Designing a minibinder for bacterial ribosome-binding factor A

Target, ribosome-binding factor A: MSKRTEQIGGIIAKIISKILRDEIRDPRLGGLITITGVDVSKDLRNARVYWSVIGDEEVWREAEDGFKKAKGYIQRLVAQRLILKVTPRLEFVPDHTMERAQRIEMIIEELTHKDGE

Starting binder: DPAEVLDKAIRIARKFMRKLDLSPRERRSIRRQLKKLKRMKNSGDFSGPEAYHMYRQLRLHYRAFRFYVRPSQ

Folding the sequences together gives this model.
């Protein structure tokens, strides 16, 4: 993954996180939702947005339905705030697995020892 | 040790409430998790995987949220 796609992914994660808190009123997306990663394709045309929510399977299913409903709206808001010639098409992917979380957690733990954090 | 993991999860849930300027619905979500954790601890009726799962979810969400949410202080 290039530095540019990583930077764009990080920017998209911040934008979507703020949209979820400030712009979305759908109760299905009202839980405690975290963007756990954004993978931007090399051609910058697609972005896979990984998300997690605290709750049981019903909460997860509601969030999945909420993202499906809100996808167009979120896409439009990201396009407005992400100053690129072409905004990546978003795909929201649930991040269910403790296995993926464990691997990401090891990376995060390594990063949290950087520079006084 | 599952009991130790459960204590860590409770501490993170409390840190969520104390350190971050959460919305009312986010606060309710954390309170629900904290209530469940306390019941598990008080009853002793839980498995190691269950405790670890709740701990890891809270830890991941807290670490992400501190980048997107203002400190409450």
């Amino acid at each position: 993954m290039s530095k540019r796609t990583e930077q764009i992914g990080g920017i998209i994660a911040k934008i979507i996180s703020k949209i979820l808190r400030d712009e979305i009123r759908d109760p299905r997306l009202g839980g405690l939702i975290t963007i756990t990663g954004v993978d931007v394709s090399k051609d910058l045309r697609n972005a896979r947005v990984y998300w997690s929510v605290i709750g049981d399977e019903e909460v997860w299913r509601e969030a999945e339905d909420g993202f499906k409903k809100a996808k167009g709206y979120i896409q439009r808001l990201v396009a407005q705030r992400l100053i690129l010639k072409v905004t990546p098409r978003l795909e929201f992917v649930p991040d269910h697995t403790m296995e993926r979380a464990q691997r990401i957690e090891m990376i995060i733990e390594e990063l949290t020892h950087k520079d006084g954090e | 040790d599952p009991a130790e993991v459960l204590d860590k999860a409770i501490r993170i849930a409390r840190k969520f409430m104390r350190k971050l300027d959460l919305s009312p619905r986010e606060r309710r979500s954390i309170r629900r998790q904290l209530k469940k954790l306390k019941r598990m601890k008080n009853s002793g009726d839980f498995s190691g995987p269950e405790a670890y799962h709740m701990y890891r979810q809270l830890r991941l969400h807290y670490r992400a949220f501190r980048f997107y949410v203002r400190p409450s202080q």

Every structure and effect described here is predicted, and none comes from a binding measurement.

1. What does Arg63Tyr do in the binder's third helix? Result: The mutation is predicted to be beneficial and gives the new template. Arg63 lies against target Ile108, whereas tyrosine covers both Ile108 and Thr112. A broad ring plausibly suits this partly nonpolar patch. The binder also repositions, however, with its Phe65 reaching target Arg21 and its His61 leaving target Leu32, so the gain need not be local.

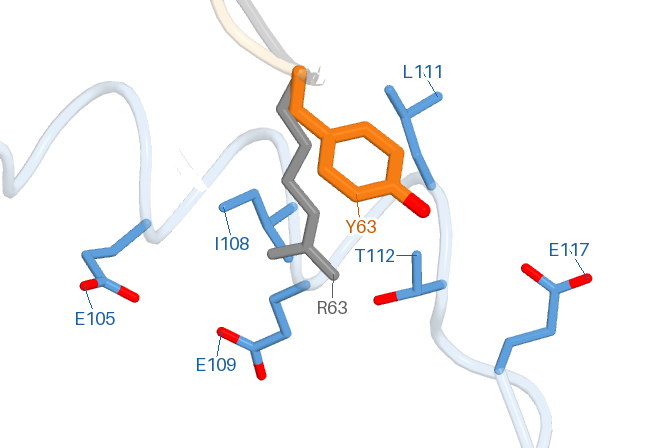
Arg63Tyr near target Ile108 and Thr112, with the old side chain in gray, the new one in orange and target residues in blue. Dashes in these pictures mark polar contacts in a single prediction; the text goes by what most predictions agree on, which may be fewer bonds.

2. How does Tyr52Arg + Gln57Leu + Val69Phe compare with that template? Result: It is a better predicted binder, and all three mutations are kept. Leu57 settles against target Met98, where glutamine only grazed target Ser52 and Val53. Phe69 rests on target Ser17, Lys18 and Arg21, which valine scarcely reached. Binder position 52 has no stable partner either way. Added nonpolar contact is a likely reason, though no single mutation can take the credit.

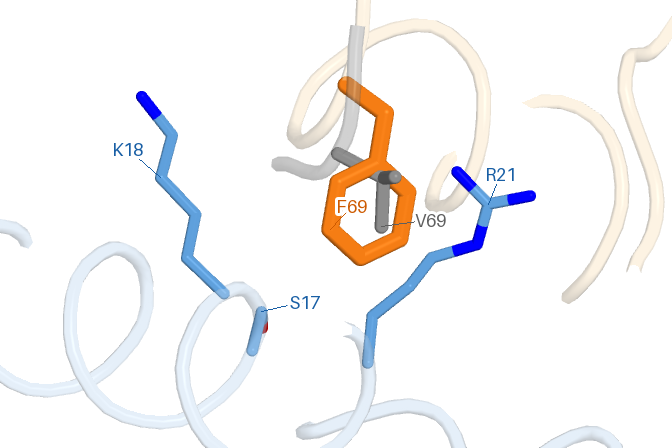
Val69Phe with target Ser17, Lys18 and Arg21.

3. What follows from Phe16Ile + Asp21Trp + Arg66Tyr? Result: The set is predicted to be deleterious and is dropped. Ile16 loses the contact Phe16 makes with target Leu32, and Tyr66 gives up a salt bridge to target Asp115. Trp21 merely preserves a backbone hydrogen bond to target Arg21. Binder His61 also leaves target Ser52 and Val53, and any of these losses could matter.

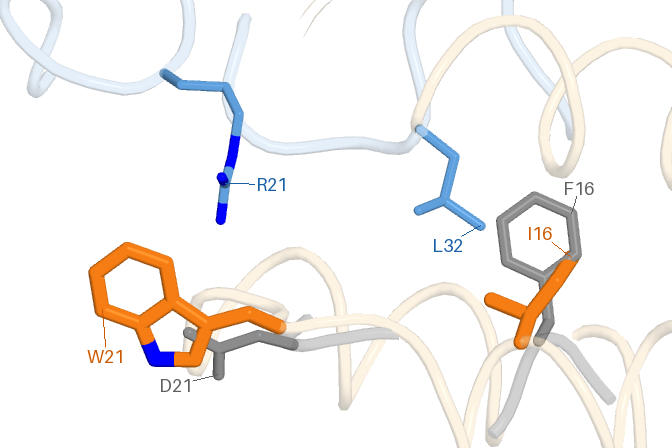
Asp21Trp and Phe16Ile with target Arg21 and Leu32.

4. How does the template respond to Arg25Trp + Arg56Ile + Phe69Tyr? Result: The variant is a poorer predicted binder and is set aside. Trp25 still touches target Pro27 but loses arginine's hydrogen bond to that backbone and its contact with target Gly30. Ile56 trades a hydrogen bond and contact at target Met98 for contact with target Ile104. Tyr69 bonds to the backbone of target Ser17 but leaves Lys18. This round cannot apportion the cost.

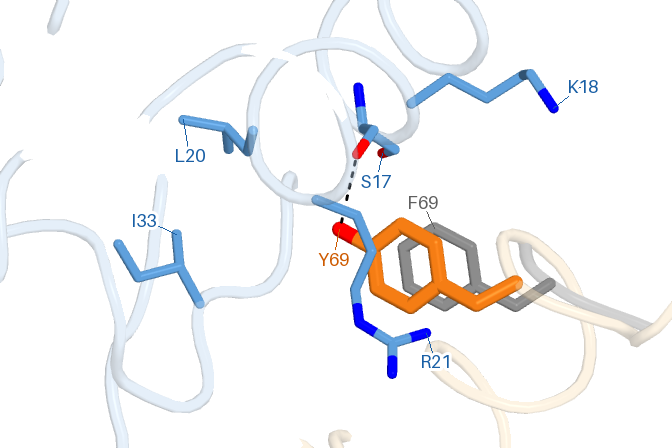
Phe69Tyr with target Ser17, Lys18 and Arg21.

5. What about Leu22Tyr + Glu26Asp + Phe69Asn? Result: Together they are predicted to be deleterious, so the template stays. Asp26 retains glutamate's salt bridge to target Arg21 and its contact with Leu32, while binder position 22 goes from marginal contact to none that lasts. Asn69 hydrogen-bonds to target Arg21 but abandons Ser17 and Lys18. A small amide may be poor compensation for a ring's coverage, although binder Asp21 and Phe65 lose contacts too.

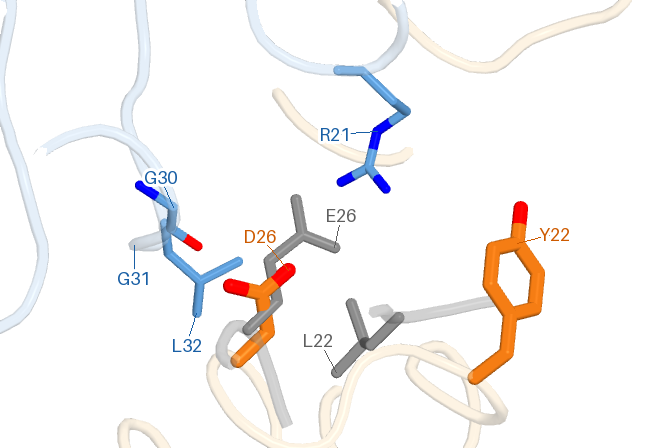
Glu26Asp and Leu22Tyr with target Arg21, Gly30 and Leu32.

6. Where does Ser23Asn + Arg25Tyr + Phe69Met leave the design? Result: The combination is predicted to be neutral and is not adopted. Binder position 23 stays at the fringe. Tyr25 keeps contact with target Pro27 and Gly30 without arginine's hydrogen bond, and Met69 holds target Ser17 and Arg21 but not Lys18. Largely preserved packing may explain the tie, though opposing effects could also cancel.

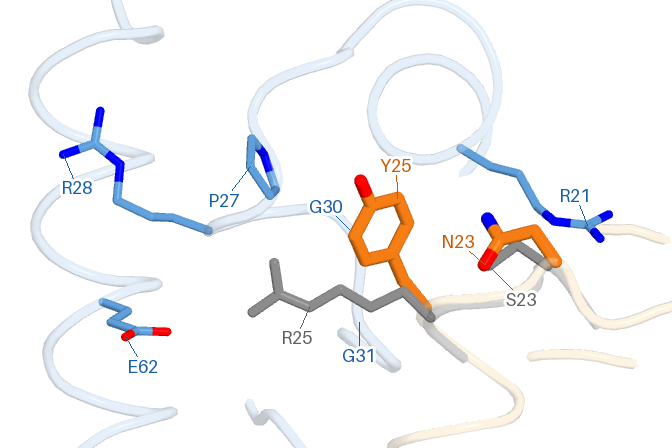
Arg25Tyr and Ser23Asn with target Arg21, Pro27 and Gly30.

7. What happens with Arg25Met alone, in the second helix? Result: This is a better predicted binder and becomes the template. Methionine lies against target Pro27 and Gly30, as arginine does, but lacks the hydrogen bond to the Pro27 backbone. That bond is evidently dispensable. A flexible, uncharged chain may sit more comfortably on this loop, but no new contact accounts for the gain.

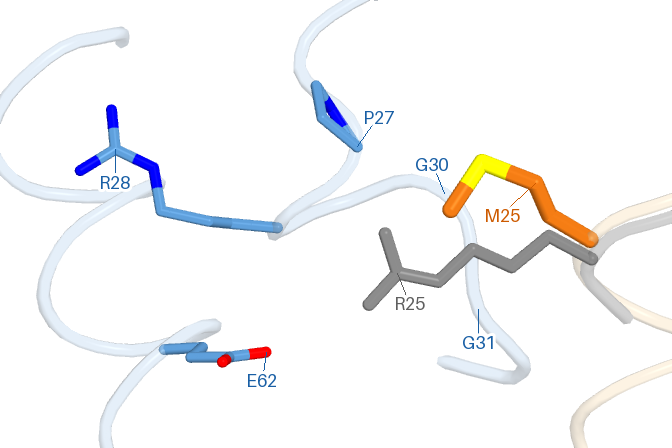
Arg25Met with target Pro27, Arg28 and Gly30.

8. Does Ile30Val, in the same helix, make a difference? Result: It is predicted to be neutral, and isoleucine stays. Shorter by one carbon, valine only brushes target Leu32, where isoleucine makes firm contact. Binder Phe65 also slips off Leu32. This patch appears to tolerate a little less coverage.

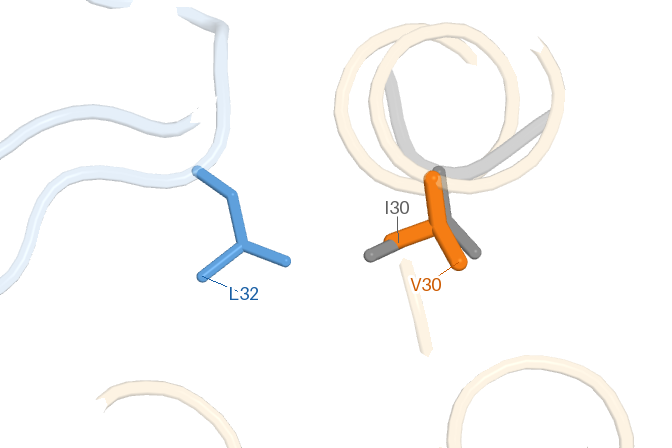
Ile30Val beside target Leu32.

9. What is the effect of Ser23Gly + Glu26Gln + Leu60Phe? Result: The trio is predicted to be beneficial and is carried forward. The binder settles into a new position. Leu60 touches target Met98, Ala101 and Ile104, whereas Phe60 spans Met98 and the strand residues Thr34 and Thr36. Gln26 gives up the salt bridge to target Arg21 but still lies against it, and its backbone bonds to that of target Gly30. Binder Asp21 now supplies the salt bridge, while Gly23 remains peripheral. Binder Met25 extends to target Arg25 and Asp26, and binder Tyr63 leaves target Ile108. A closer fit to strand and loop may underlie the shared gain.

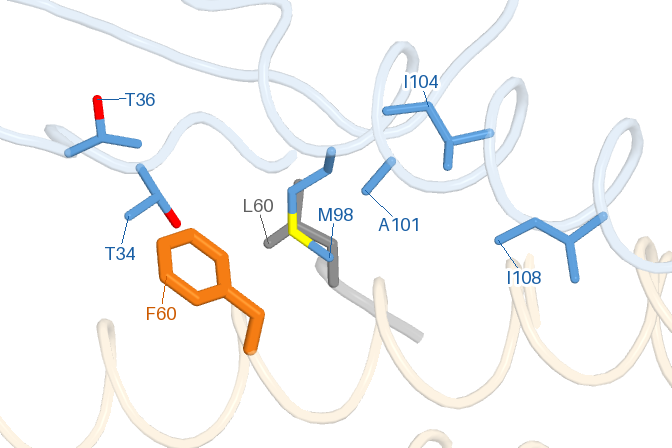
Leu60Phe with target Thr34, Thr36, Met98 and Ile104.

10. How does Asp21Glu + Glu50Asn + Ala64Leu fare? Result: It is a much poorer predicted binder and is discarded. Glu21 keeps aspartate's charge but loses both the salt bridge and the backbone hydrogen bond to target Arg21. Asn50 loses only a faint contact with target Gln102. Leu64 adds target Ile104 and Ile108 to alanine's contact with Thr34, yet the binder moves, and its Gln26 and Ser29 lose their bonds to target Gly30. The larger residue may act as a wedge, though it is not tested alone.

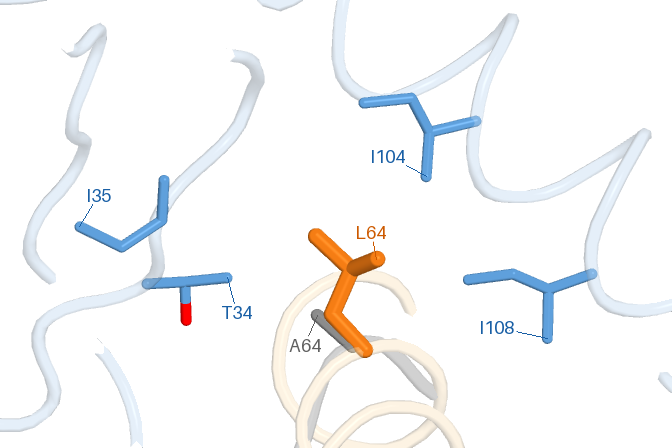
Ala64Leu with target Thr34, Ile104 and Ile108, the old binder overlaid on the new pose.

11. What comes of Ser29Ala + Gln33Ile + Ser47Thr? Result: The change is predicted to be neutral, leaving the template in place. Ala29 stays against target Gly31 but loses serine's contact with Leu32 and, lacking a hydroxyl, its bond to the Gly30 backbone. Binder Gln26 picks up Leu32, perhaps compensating. Ile33 meets target Ile54 just as glutamine does, and binder position 47 has no lasting partner in either form.

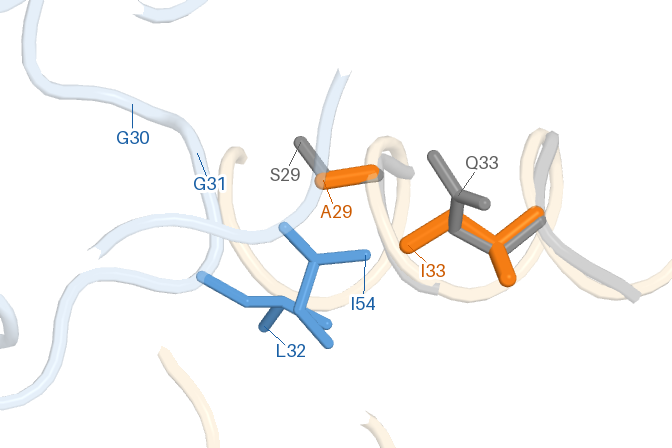
Ser29Ala and Gln33Ile with target Gly30, Gly31, Leu32 and Ile54.

12. And Asp21Ser + Leu22Val + Tyr68Phe? Result: This set is predicted to be strongly deleterious and is not kept. Ser21 holds the backbone hydrogen bond to target Arg21 but cannot form the salt bridge, and Val22 is as marginal as leucine. Phe68 still lies along target Ala13, Lys14 and Ser17, but without a hydroxyl it loses the hydrogen bond to the backbone of target Ile35. Either polar loss is a candidate cause.

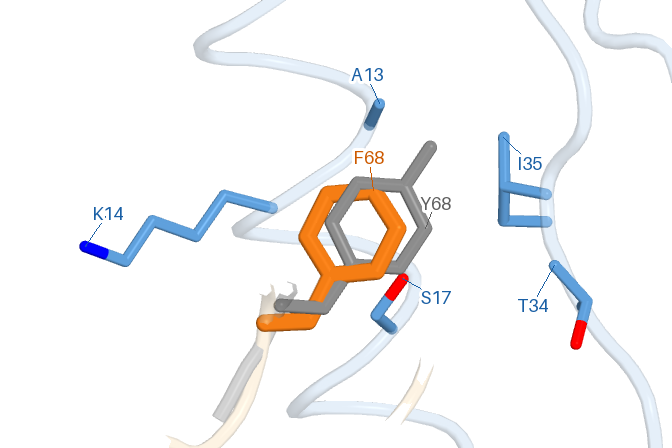
Tyr68Phe with target Ala13, Lys14, Ser17 and Ile35.

13. What does Asp21Asn do by itself, in the loop after the first helix? Result: The mutation is predicted to be neutral, and aspartate is retained. Asparagine keeps the backbone hydrogen bond to target Arg21 and loses the salt bridge, while binder His53 gains contact with target Glu99. The charge therefore seems optional. This turns suspicion in round 12 toward the missing Tyr68 hydroxyl, without proving it responsible.

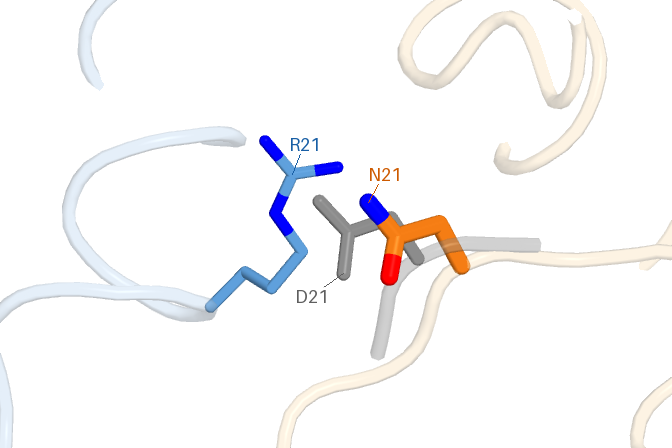
Asp21Asn beside target Arg21.

14. How does Glu50Gln + Arg56Glu + Phe69Trp play out in the third helix? Result: The variant is a far poorer predicted binder, and the template stands. Gln50 loses a slight contact with target Gln102. Arg56 forms a salt bridge with target Glu105, whereas Glu56 finds no partner and may be repelled by that acidic helix. Trp69 touches target Arg21 and gains a backbone hydrogen bond to it, but leaves Ser17 and Lys18. The binder shifts, and its Asp21 and Gln26 let go of target Arg21. Charge reversal and ring bulk are both plausible causes.

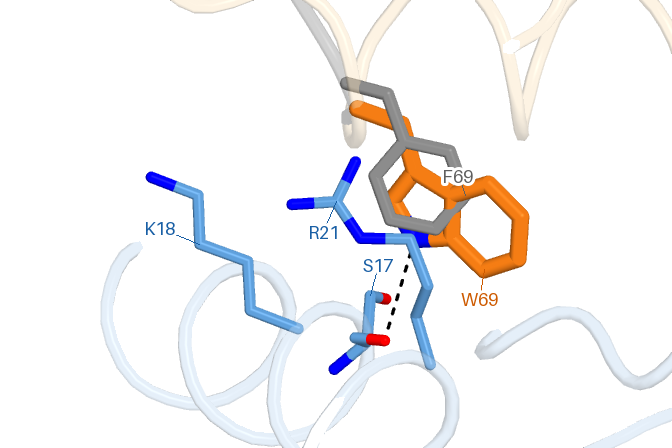
Phe69Trp with target Ser17, Lys18 and Arg21, the old binder overlaid on the new pose.

15. What happens with Met25Val + Ile30Val + His61Gln? Result: The combination is predicted to be severely deleterious and is dropped. The variant cannot be placed reliably on the target, so its contacts are unknown. In the template, Met25 covers the target loop from Arg25 to Pro27, plus Gly30, and Ile30 touches target Leu32. His61 hydrogen-bonds to target Thr34 and nestles against Ser52, Val53 and Ile54. Since Ile30Val alone is neutral on an earlier template, losing methionine's reach or histidine's ring is the likelier cause.

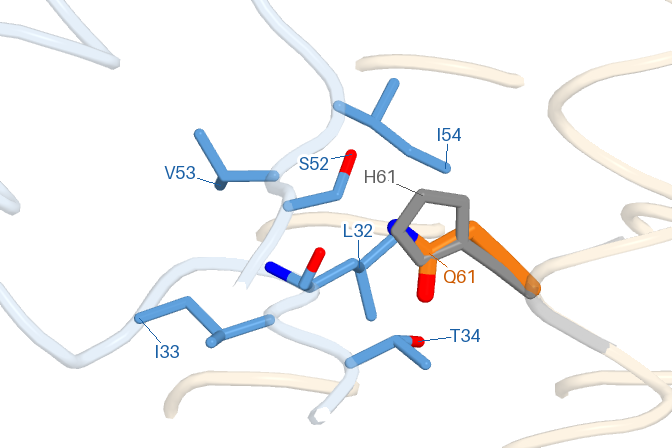
His61Gln with target Thr34, Ser52, Val53 and Ile54, the variant overlaid on the earlier design's pose.

16. How does the single mutation Phe60His compare? Result: It gives a poorer predicted binder, so phenylalanine stays. Histidine keeps target Met98 but loses Thr34 and Thr36. Its smaller, more polar ring probably covers the threonines' methyl groups less well. Leucine also misses these strand residues, which supports a preference for a large nonpolar ring.

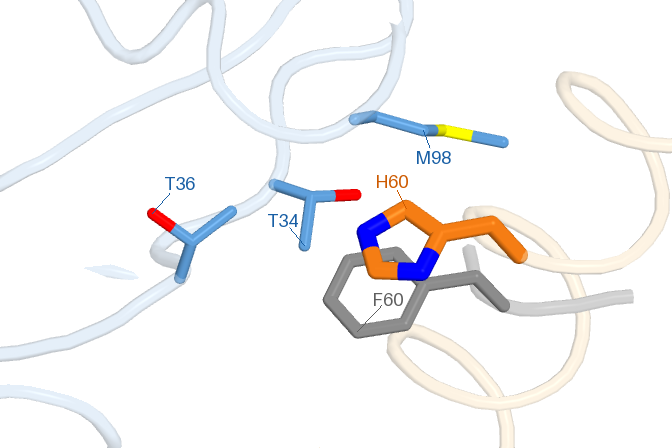
Phe60His with target Thr34, Thr36 and Met98.

17. Does Pro49Ala, near the start of the third helix, matter? Result: It is predicted to be neutral and is not taken up. Proline lies against target Met106 and Glu109. Alanine keeps Met106 and exchanges the Glu109 packing for a backbone hydrogen bond, which proline, with no amide hydrogen, cannot donate. The trade appears roughly even.

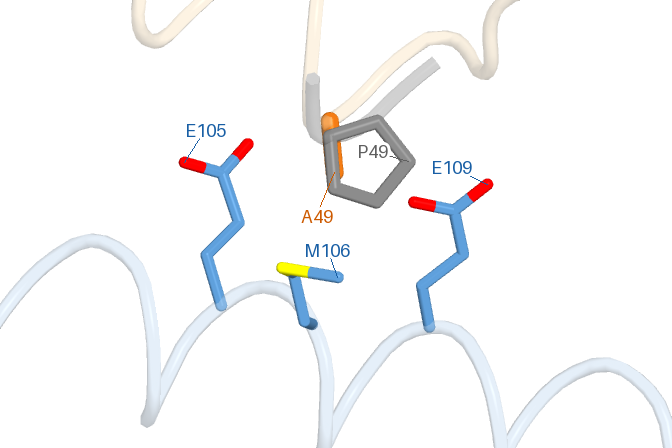
Pro49Ala with target Met106 and Glu109.

18. What does Phe69Tyr do on its own? Result: The mutation is predicted to be neutral, and phenylalanine remains. Tyrosine keeps target Ser17 and Arg21 and bonds to the Ser17 backbone, but loses Lys18. Binder Gln26 also loses its backbone bond to target Gly30. The setback in round 4 may thus owe more to the other two mutations, although the template differs.

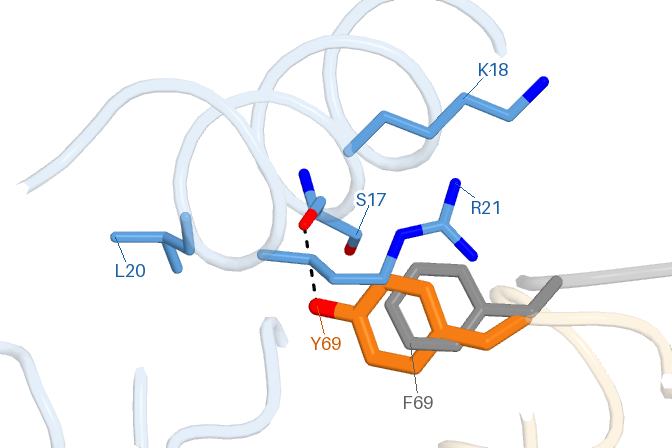
Phe69Tyr with target Ser17, Lys18, Leu20 and Arg21.

The best design is the template from round 9, a far better predicted binder than the start, with a confidently modelled interface. It carries Ser23Gly + Arg25Met + Glu26Gln + Tyr52Arg + Gln57Leu + Leu60Phe + Arg63Tyr + Val69Phe.

Final binder: DPAEVLDKAIRIARKFMRKLDLGPMQRRSIRRQLKKLKRMKNSGDFSGPEARHMYRLLRFHYYAFRFYFRPSQ

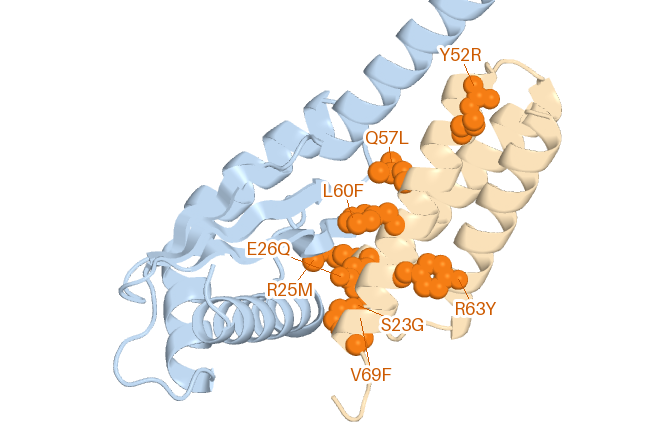
The whole final complex, with the target in pale blue, the binder in pale orange and side chains that differ from the start as orange spheres.

What does this target want from a binder? The predictions favor a third helix that covers the target's strands and neighboring helices with well-fitted side chains. Binder position 60 prefers phenylalanine, spanning target Thr34, Thr36 and Met98, with Leu57 nearby on target Ile54 and Met98. Binder His61 and a small Ala64 sit at target Thr34, while Tyr68 bonds to the backbone of target Ile35. These three appear worth preserving, although each is changed only in combination. Position 69 accepts phenylalanine or tyrosine against target Ser17 and Arg21.

Around this core, the predictions favor methionine at binder position 25 over the target's Pro27 loop. The best design also keeps Phe16, Ile30 and Phe65 around target Leu32, and pairs Arg52 and Arg56 with target Glu105. Binder positions 21, 30 and 49 tolerate asparagine, valine and alanine, respectively.

The clearest single change to avoid is histidine at binder position 60. Grouped mutations also warn against an acid at 56, bulk at 64, tryptophan at 69, removing the hydroxyl at 68, and valine at 25 together with glutamine at 61. Across these predictions, an extra hydrogen bond alone is no assurance of improvement, and well-placed nonpolar contact is the more recurrent feature of the gains.